The target was a plant bHLH transcription factor ACT-like domain-containing protein, from the 50 kb inversion clade.

Target sequence, possibly a single domain: MACKVQKRVVVALRRRLHILRFRTNSNNNNVQHSTFSSYIIAQINSIANSTFLQIQKLKLALETVKREYKNLIATRRCYISLLNNVNKDNKDVKIDKIRAGTFMVKVTCEKGGDKLVSILEAFEDICVNVQQARVSCKNEFSIEAIIVAEDQTLDVTYITQVLLKAIGNQSSEKGSEVLDNFNKL

Starting minibinder: MELLAAFRDSSTGRPYDIFLRPDRPNRLAAVYSDDEPKAGEREYQSGDRRVRVTVDEDGTTVTFTVL

Computed backbone of the complex, before any changes:
């Protein structure tokens, strides 16, 4: 399919270049111009052919990726809508301050979505150390941890918000960033 | 990074490897692993700290304690 389109474009470009050659050579020796024109046309055709074909390949690839991306986004929206109607949000974050800078954290949520990775990255972001933890992923995801913050002024409200973000809708941000890059093309 | 334990996230069927970060004391990281979870209690040395890790029989519960 692409090979047939490529050949037609090459033929059309060669004809246009040949017409331009006739216009530029109207005042010159026809025998010498006939030989010289053949070499010039061959060189121009080779360069234009390669460049034009590369542009067409890139355009086709771009349109294919845009189409697949739109289809994936539509499919994702359909699945999210179905999940919102079926799944119940049972996220629970409980934090007790044991002493200044030391907290008992209990997080319970639905399985999946790399919850452990997200929670451990959140702990790194807020500079807390884990002294003790119990992680379970049997019927649902749960983590119980004793954490020690390097910043003694860290409060329960802030840690609660960070952990709710880590187990909530933040996993969709990766897809949103990819979408933004495609839209800028 | 030093490997502490593997446990299985039953939602994906893939085990996690849990590490102590070597550049930050008592900080954990998790990545997916191809290794099977191993039940039992183990102790590890991480710098000047000792860590106890316990994995249950089916690999779905991990307990971590800095000693």
């Amino acid at each position: 399919m692409a090979c047939k389109v490529q050949k037609r474009v090459v033929v059309a470009l060669r004809r246009r270049l040949h017409i331009l050659r006739f216009r530029t050579n109207s005042n010159n020796n026809n025998v010498q111009h006939s030989t010289f024109s053949s070499y010039i046309i061959a060189q121009i055709n080779s360069i234009a052919n390669s460049t034009f074909l590369q542009i067409q390949k890139l355009k086709l690839a771009l349109e294919t990726v845009k189409r697949e991306y739109k289809n994936l986004i539509a499919t994702r929206r359909c699945y999210i809508s179905l999940l919102n109607n079926v799944n119940k949000d049972n996220k629970d974050v409980k934090i007790d301050k044991i002493r200044a800078g030391t907290f008992m954290v209990k997080v319970t949520c639905e399985k999946g979505g790399d919850k452990l990775v997200s929670i451990l990255e959140a702990f790194e972001d807020i500079c807390v150390n884990v002294q003790q933890a119990r992680v379970s992923c049997k019927n649902e995801f749960s983590i119980e941890a004793i954490i020690v913050a390097e910043d003694q002024t860290l409060d329960v409200t802030y840690i609660t918000q960070v952990l709710l973000k880590a187990i909530g809708n933040q996993s969709s941000e990766k897809g949103s960033e990819v979408l933004d890059n495609f839209n800028k093309l | 990074m030093e490997l502490l334990a593997a446990f299985r996230d039953s939602s994906t069927g893939r085990p996690y490897d849990i590490f102590l970060r070597p550049d930050r004391p008592n900080r954990l990281a998790a990545v997916y692993s191809d290794d099977e979870p191993k039940a039992g209690e183990r102790e590890y040395q991480s710098g000047d700290r000792r860590v106890r890790v316990t994995v249950d029989e089916d690999g779905t519960t991990v307990t971590f304690t800095v000693l």

Every structure and outcome here was inferred from computer predictions, and none was measured.

## Design 1

With p.Tyr16His + p.Asn26Gln + p.Phe64Ile, recognition of the target was predicted to improve. Loop residue Gln26 kept its backbone pairing with target Val130 and added a hydrogen bond to target Asn129. His16 still touched target Leu116 but gave up Val117. In strand 6, Ile64 lost the phenyl ring's packing on target Val130 and Gln132, keeping the backbone bond to Ala133. The added hydrogen bond may have helped, but no replacement was isolated. All three entered the template.

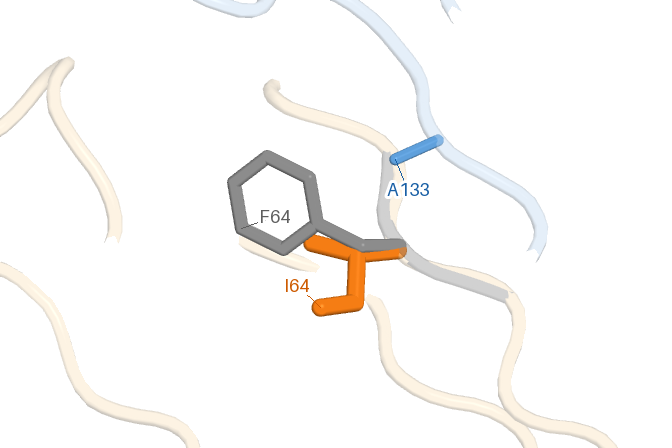
Here p.Phe64Ile appears by target Ala133, with the old binder laid onto the new pose, the old side chain gray, the new one orange and target residues blue. Here and below, any dashes link polar atoms that lie close in one sampled model; some don't hold up in repeat predictions, and the text doesn't count them.

## Design 2

For p.Met1Phe + p.Arg49His, the computed consequence for complex formation was essentially nil. The binder's first residue had no lasting target contact in either form, and Arg49 in strand 5 had only grazed target Gln131, so little was at stake. The template stood.

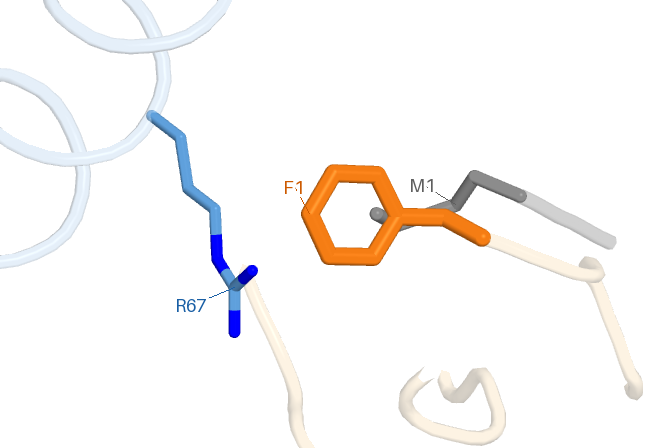
The replacement p.Met1Phe is shown with target Arg67, the old binder overlaid on the new pose.

## Design 3

The modelled grip of p.Ser10Trp + p.Thr61Trp loosened sharply, leaving no reliable binding arrangement. Loop residue Ser10 had hydrogen-bonded to target Lys111 and the Cys137 backbone. Thr61 in strand 6 had rested on target Arg134 and Ser136, hydrogen-bonding to the latter. Exchanging small hydroxyl side chains for bulky indoles probably disrupted one or both sites.

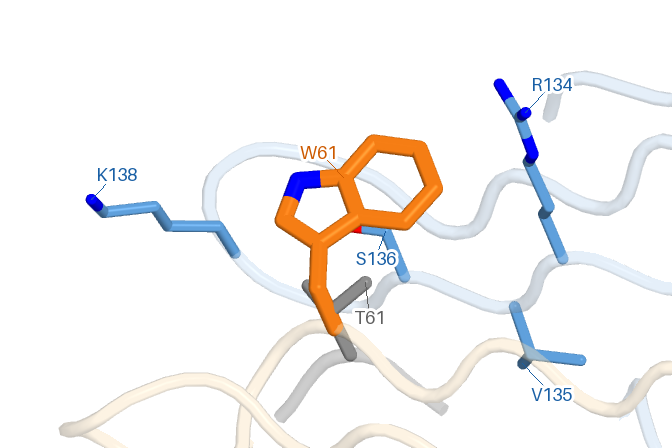
This view shows p.Thr61Trp with target Arg134, Val135, Ser136 and Lys138.

## Design 4

Under p.Leu28Lys + p.Thr65Ala, predicted recognition deteriorated severely, and the model could not place the binder with confidence. Leu28 in strand 3 had covered target Leu120 and Val130, a greasy patch between helix and strand where a charge would be costly to bury. That was a plausible cause, although Thr65 had also packed on target Gln132.

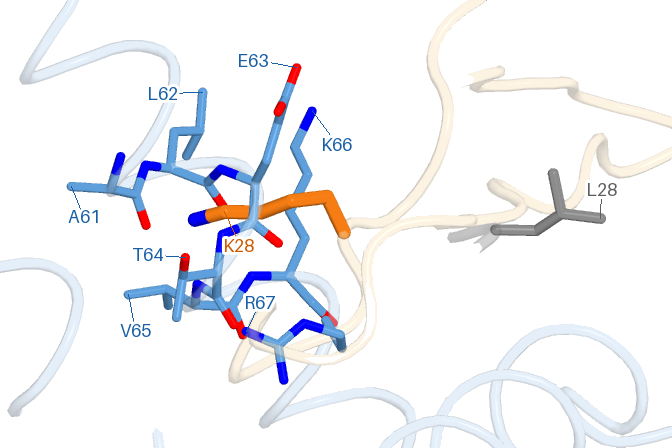
The p.Leu28Lys variant is laid onto the earlier pose, with target residues Ala61 through Arg67 drawn.

## Design 5

The pair p.Leu28Val + p.Ala30Thr brought a predicted loss in complex formation. The shorter Val28 hardly reached target Leu120 and let go of Val130. Nearby, Thr30 added target Val117 to its Leu116 contact, while binder Ile18 came off Leu116. Hydrophobic character alone seemed insufficient at position 28, and leucine's reach may have mattered.

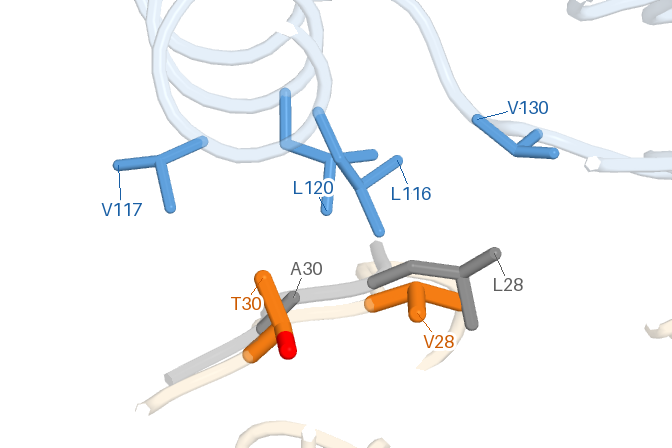
Both p.Ala30Thr and p.Leu28Val appear with target Leu116, Val117, Leu120 and Val130.

## Design 6

In p.Phe7Trp + p.Val66Tyr, the predicted grip tightened. In strand 1, Trp7 kept target Leu116, Val135 and Cys137, and traded Ser136 for Phe141. At the end of strand 6, Tyr66 preserved the backbone pairing with target Gln131 and extended its packing to Val130. Either larger ring could have helped by covering more nonpolar surface. Both joined the template.

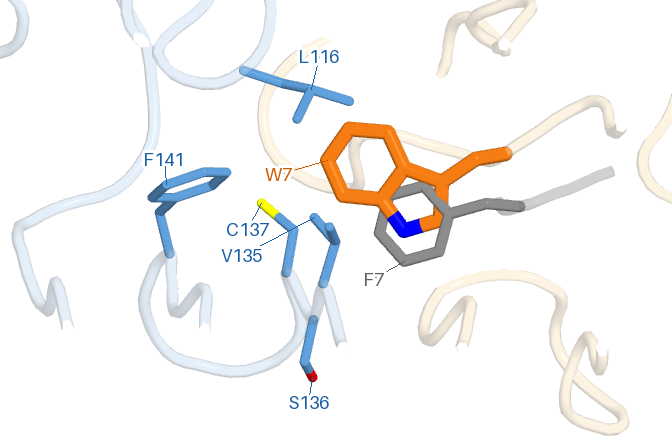
The replacement p.Phe7Trp is drawn among target Leu116, Val135, Ser136, Cys137 and Phe141.

## Design 7

With p.Ser10Glu + p.Arg21Asp, recognition was expected to deteriorate greatly, and no trustworthy pose emerged. Ser10 had bonded to target Lys111 and the backbone of Cys137 and Lys138. Loop residue Arg21 had only brushed target Glu124, but an aspartate there would put like charges near each other, possibly repelling the target's helix.

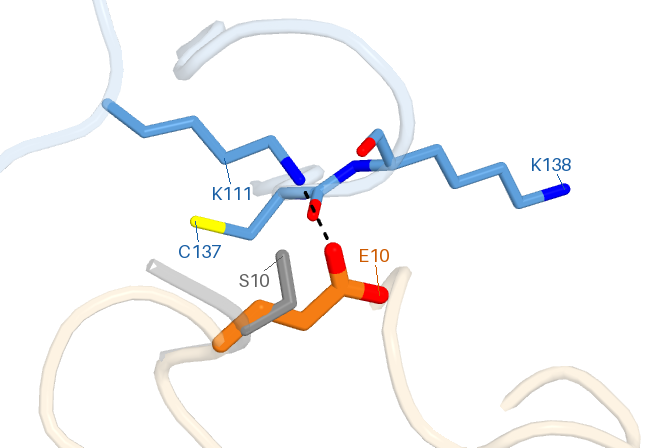
Here p.Ser10Glu is seen with target Lys111, Cys137 and Lys138.

## Design 8

Combining p.Arg8Tyr + p.Ser10Glu meant a computed loss for the complex. Position 8 in strand 1 skimmed target Cys137 both before and after. Glu10 formed a salt bridge with target Lys111 but forfeited serine's bonds to the target backbone. Whether that trade or the tyrosine was responsible remained open, and the template stayed.

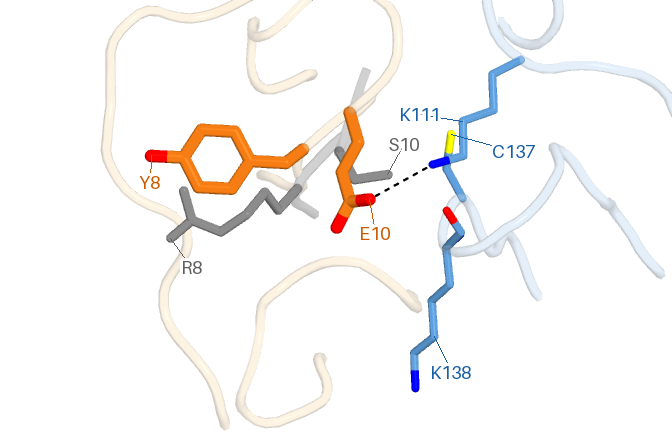
The replacements p.Ser10Glu and p.Arg8Tyr are shown with target Lys111, Cys137 and Lys138.

## Design 9

The computed grip of p.Asp9Ser + p.Gln26Ala slackened drastically, with no dependable placement of the binder. Gln26 had lain against target Asn129 while pairing with the Val130 backbone, and alanine would offer much less packing. Asp9 had scarcely met target Cys137, so any role it played may have been in shaping the turn after strand 1.

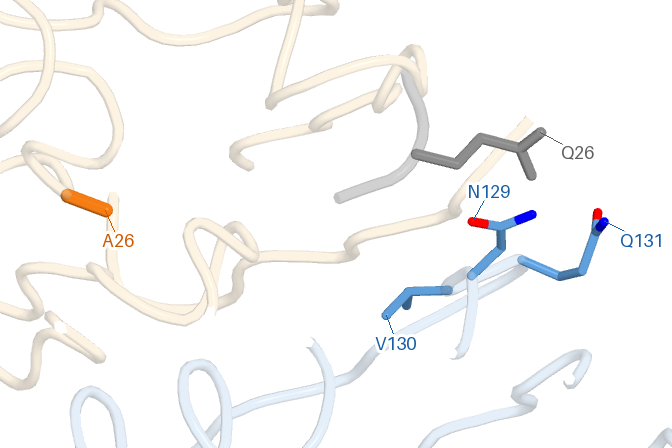
The p.Gln26Ala variant is overlaid on the earlier pose beside target Asn129, Val130 and Gln131.

## Design 10

Given p.Gln26Asn + p.Leu28Ile + p.Val31Ala, predicted recognition declined. Asn26 still touched target Asn129 but lost the backbone bond to Val130, although the starting asparagine had managed it. Ile28 held target Leu120 and missed Val130, suggesting that branching close to the backbone suited this spot poorly, as with valine. Binder position 31 made no steady contact either way.

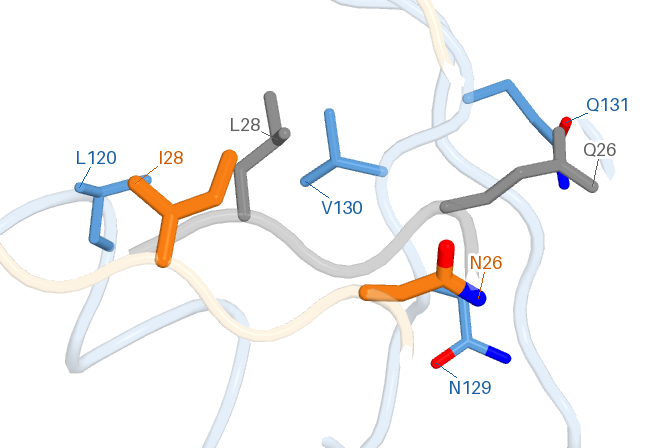
This view places p.Gln26Asn and p.Leu28Ile with target Leu120, Asn129, Val130 and Gln131.

## Design 11

For p.Thr12Ile + p.Arg21Leu + p.Asp58Trp, the predicted consequence was a heavy loss, without a credible pose. All three lay in binder loops. Thr12 had no stable contact, while Arg21 and Asp58 had just grazed target Glu124 and Lys138, respectively. Such light contacts explained little, though removing complementary charges may have contributed.

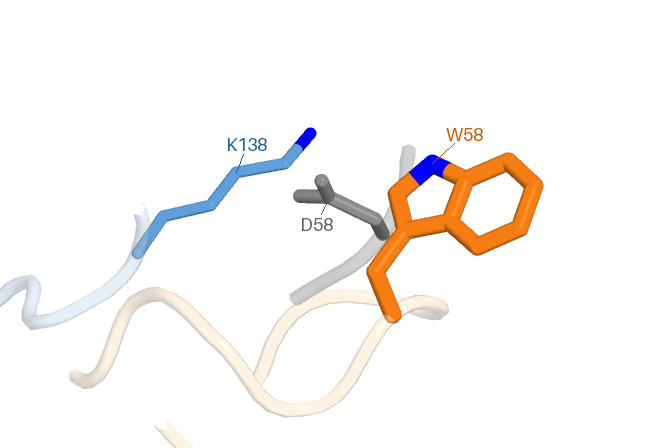
The replacement p.Asp58Trp appears with target Lys138.

## Design 12

With p.Ile18Val + p.Tyr66Arg, the modelled hold became far looser and the binder shifted. In strand 2, the shorter Val18 no longer reached target Leu116. Arg66 retained its contacts with target Gln131 but lacked the ring's packing on Val130, and binder Tyr32 stopped packing on target Asp114. Thinner hydrophobic coverage was a likely explanation.

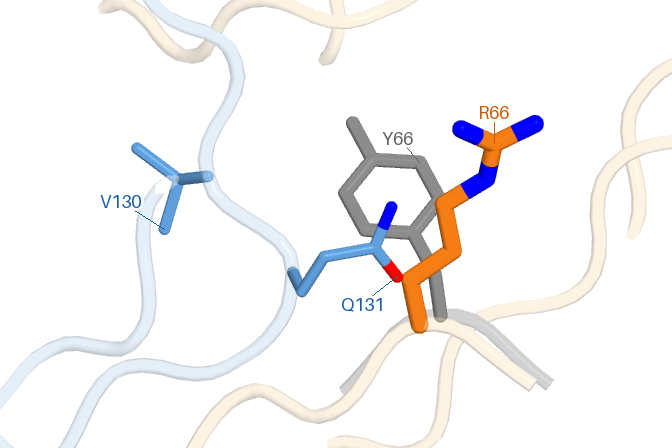
Here p.Tyr66Arg is drawn beside target Val130 and Gln131.

## Design 13

Introducing p.Arg21Asn + p.Ala30Leu was predicted to impair recognition greatly. Asn21, like arginine, only skimmed target Glu124. Leu30 reached target Leu116 and Val117, but binder Ile18 and Tyr32 lost their packing on target Leu116 and Asp114, respectively. As with threonine, extra bulk at position 30 may have held its neighbors off the target, though the missing arginine charge could also have counted.

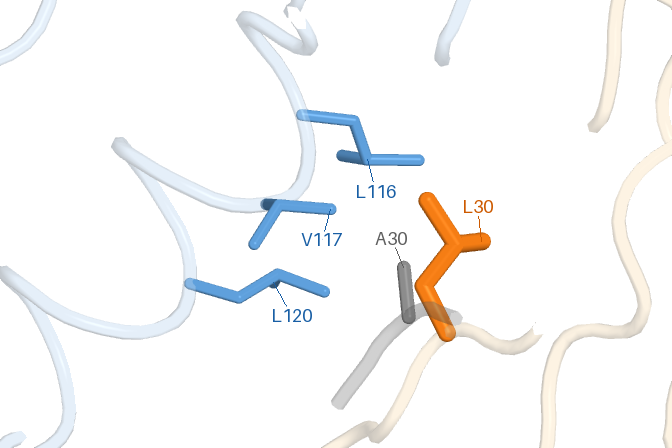
The replacement p.Ala30Leu is shown with target Leu116, Val117 and Leu120.

## Design 14

The combination p.Arg14Trp + p.Thr63Tyr gave a modelled loss in complex formation. Position 14 in strand 2 had no persistent target contact before or after. In strand 6, Tyr63 packed on target Arg134, where threonine had only brushed Ala133 and Arg134. The contacts did not account for the decline.

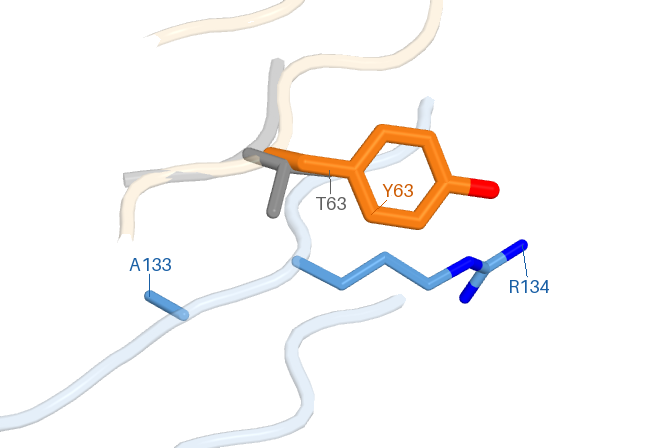
This close-up shows p.Thr63Tyr with target Ala133 and Arg134.

## Design 15

The expected grip of p.Asp9Met + p.Ile64Gln weakened severely, and no convincing pose remained. Asp9 had made only glancing contact with target Cys137, while Ile64 had paired through its backbone with target Ala133. Glutamine could in principle keep that bond, but might support strand 6 less well than a hydrophobic residue. Losing Asp9 was again a possible cause.

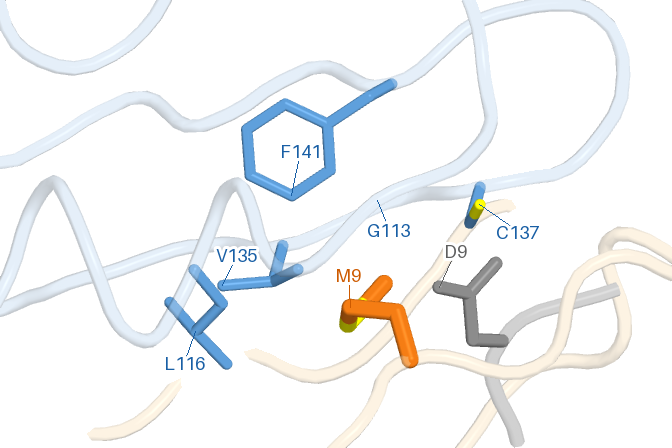
Here p.Asp9Met appears with target Gly113, Leu116, Val135, Cys137 and Phe141.

## Design 16

With p.Leu20Ala + p.Asp35Asn, recognition was predicted to improve greatly. Neither position, in strand 2 and a loop respectively, touched the target steadily before or after. Elsewhere, binder Asp58 gained a salt bridge with target Lys138, Thr60 switched from packing on that lysine to hydrogen-bonding with it, and Gln26 added a bond to the target's Val130 backbone. Binder Arg24 lost its salt bridge to target Glu124. The effect was presumably indirect, perhaps a resettling of the binder. Both replacements entered the template.

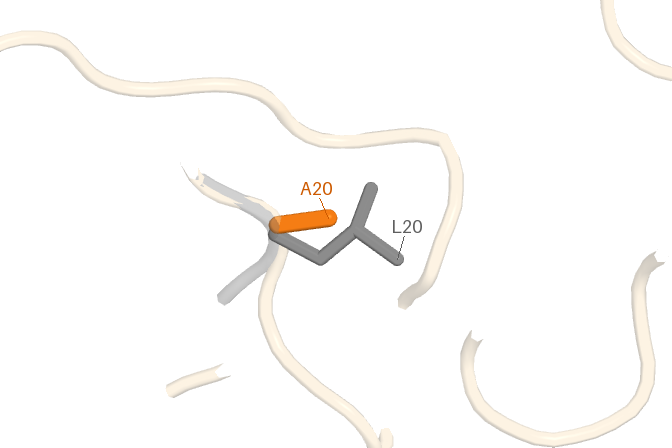
The replacement p.Leu20Ala is shown with no target residue close enough to draw.

## Design 17

For p.Ser10Glu + p.Ser46Val, the computed consequence was little difference. Glu10 again exchanged serine's hydrogen bonds for a salt bridge with target Lys111, and position 46 in strand 4 stayed clear of the target. Binder Asp58 and Thr60 lost their polar bonds to target Lys138. Glutamate could thus be tolerated here, hinting that its earlier losses owed something to the accompanying replacements or the older template. The template was retained.

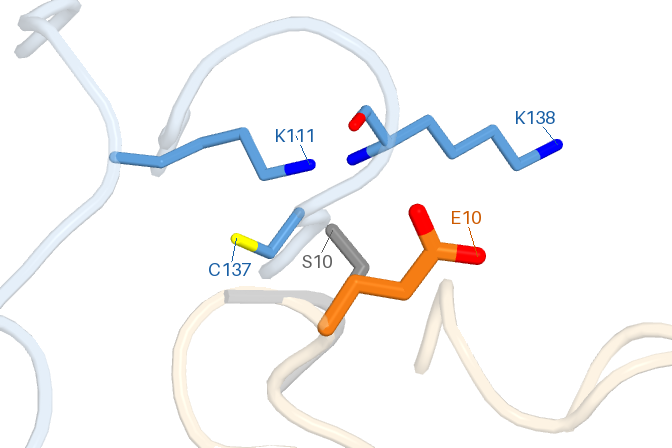
This view shows p.Ser10Glu with target Lys111, Cys137 and Lys138.

## What the predictions favored

The best was design 16, with a confidently modelled interface and predicted binding far better than the start. It carried p.Phe7Trp + p.Tyr16His + p.Leu20Ala + p.Asn26Gln + p.Asp35Asn + p.Phe64Ile + p.Val66Tyr.

Final sequence: MELLAAWRDSSTGRPHDIFARPDRPQRLAAVYSDNEPKAGEREYQSGDRRVRVTVDEDGTTVTITYL

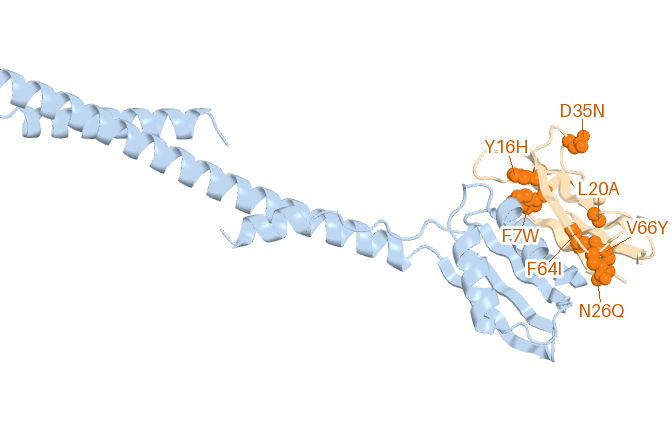
The whole final complex is shown with the target pale blue, the binder pale orange and side chains that differ from the start as orange spheres.

The predictions favored a binder that paired with the target's exposed strand and covered the hydrophobic face beside it. Binder Thr60, Val62, Ile64 and Tyr66 made backbone bonds to target Cys137, Val135, Ala133 and Gln131, respectively, and Gln26 continued the pairing at target Val130. The preferred cover had large aromatics at binder positions 7 and 66, leucine at 28 spanning target Leu120 and Val130, and isoleucine at 18 beside a small alanine at 30, both on target Leu116.

Around the rim, the models favored polar partners. Binder Ser10 met target Lys111 and nearby backbone, Thr61 met target Ser136, and Tyr32 met target Asp114. Binder Arg27 bridged to target Glu124 and Glu150, while binder Asp56 and Asp58 paired with target Lys138.

The choices to avoid were charge or β-branching at binder position 28, a shorter side chain at 18, added bulk at 30 and tryptophan at the hydroxyl sites 10 and 61. Every design that replaced binder Arg21 or Asp9 also fared far worse in the predictions, although Asp9 finally lay near the like charge of target Asp114. Because replacements always came in groups, each of these preferences remained an inference.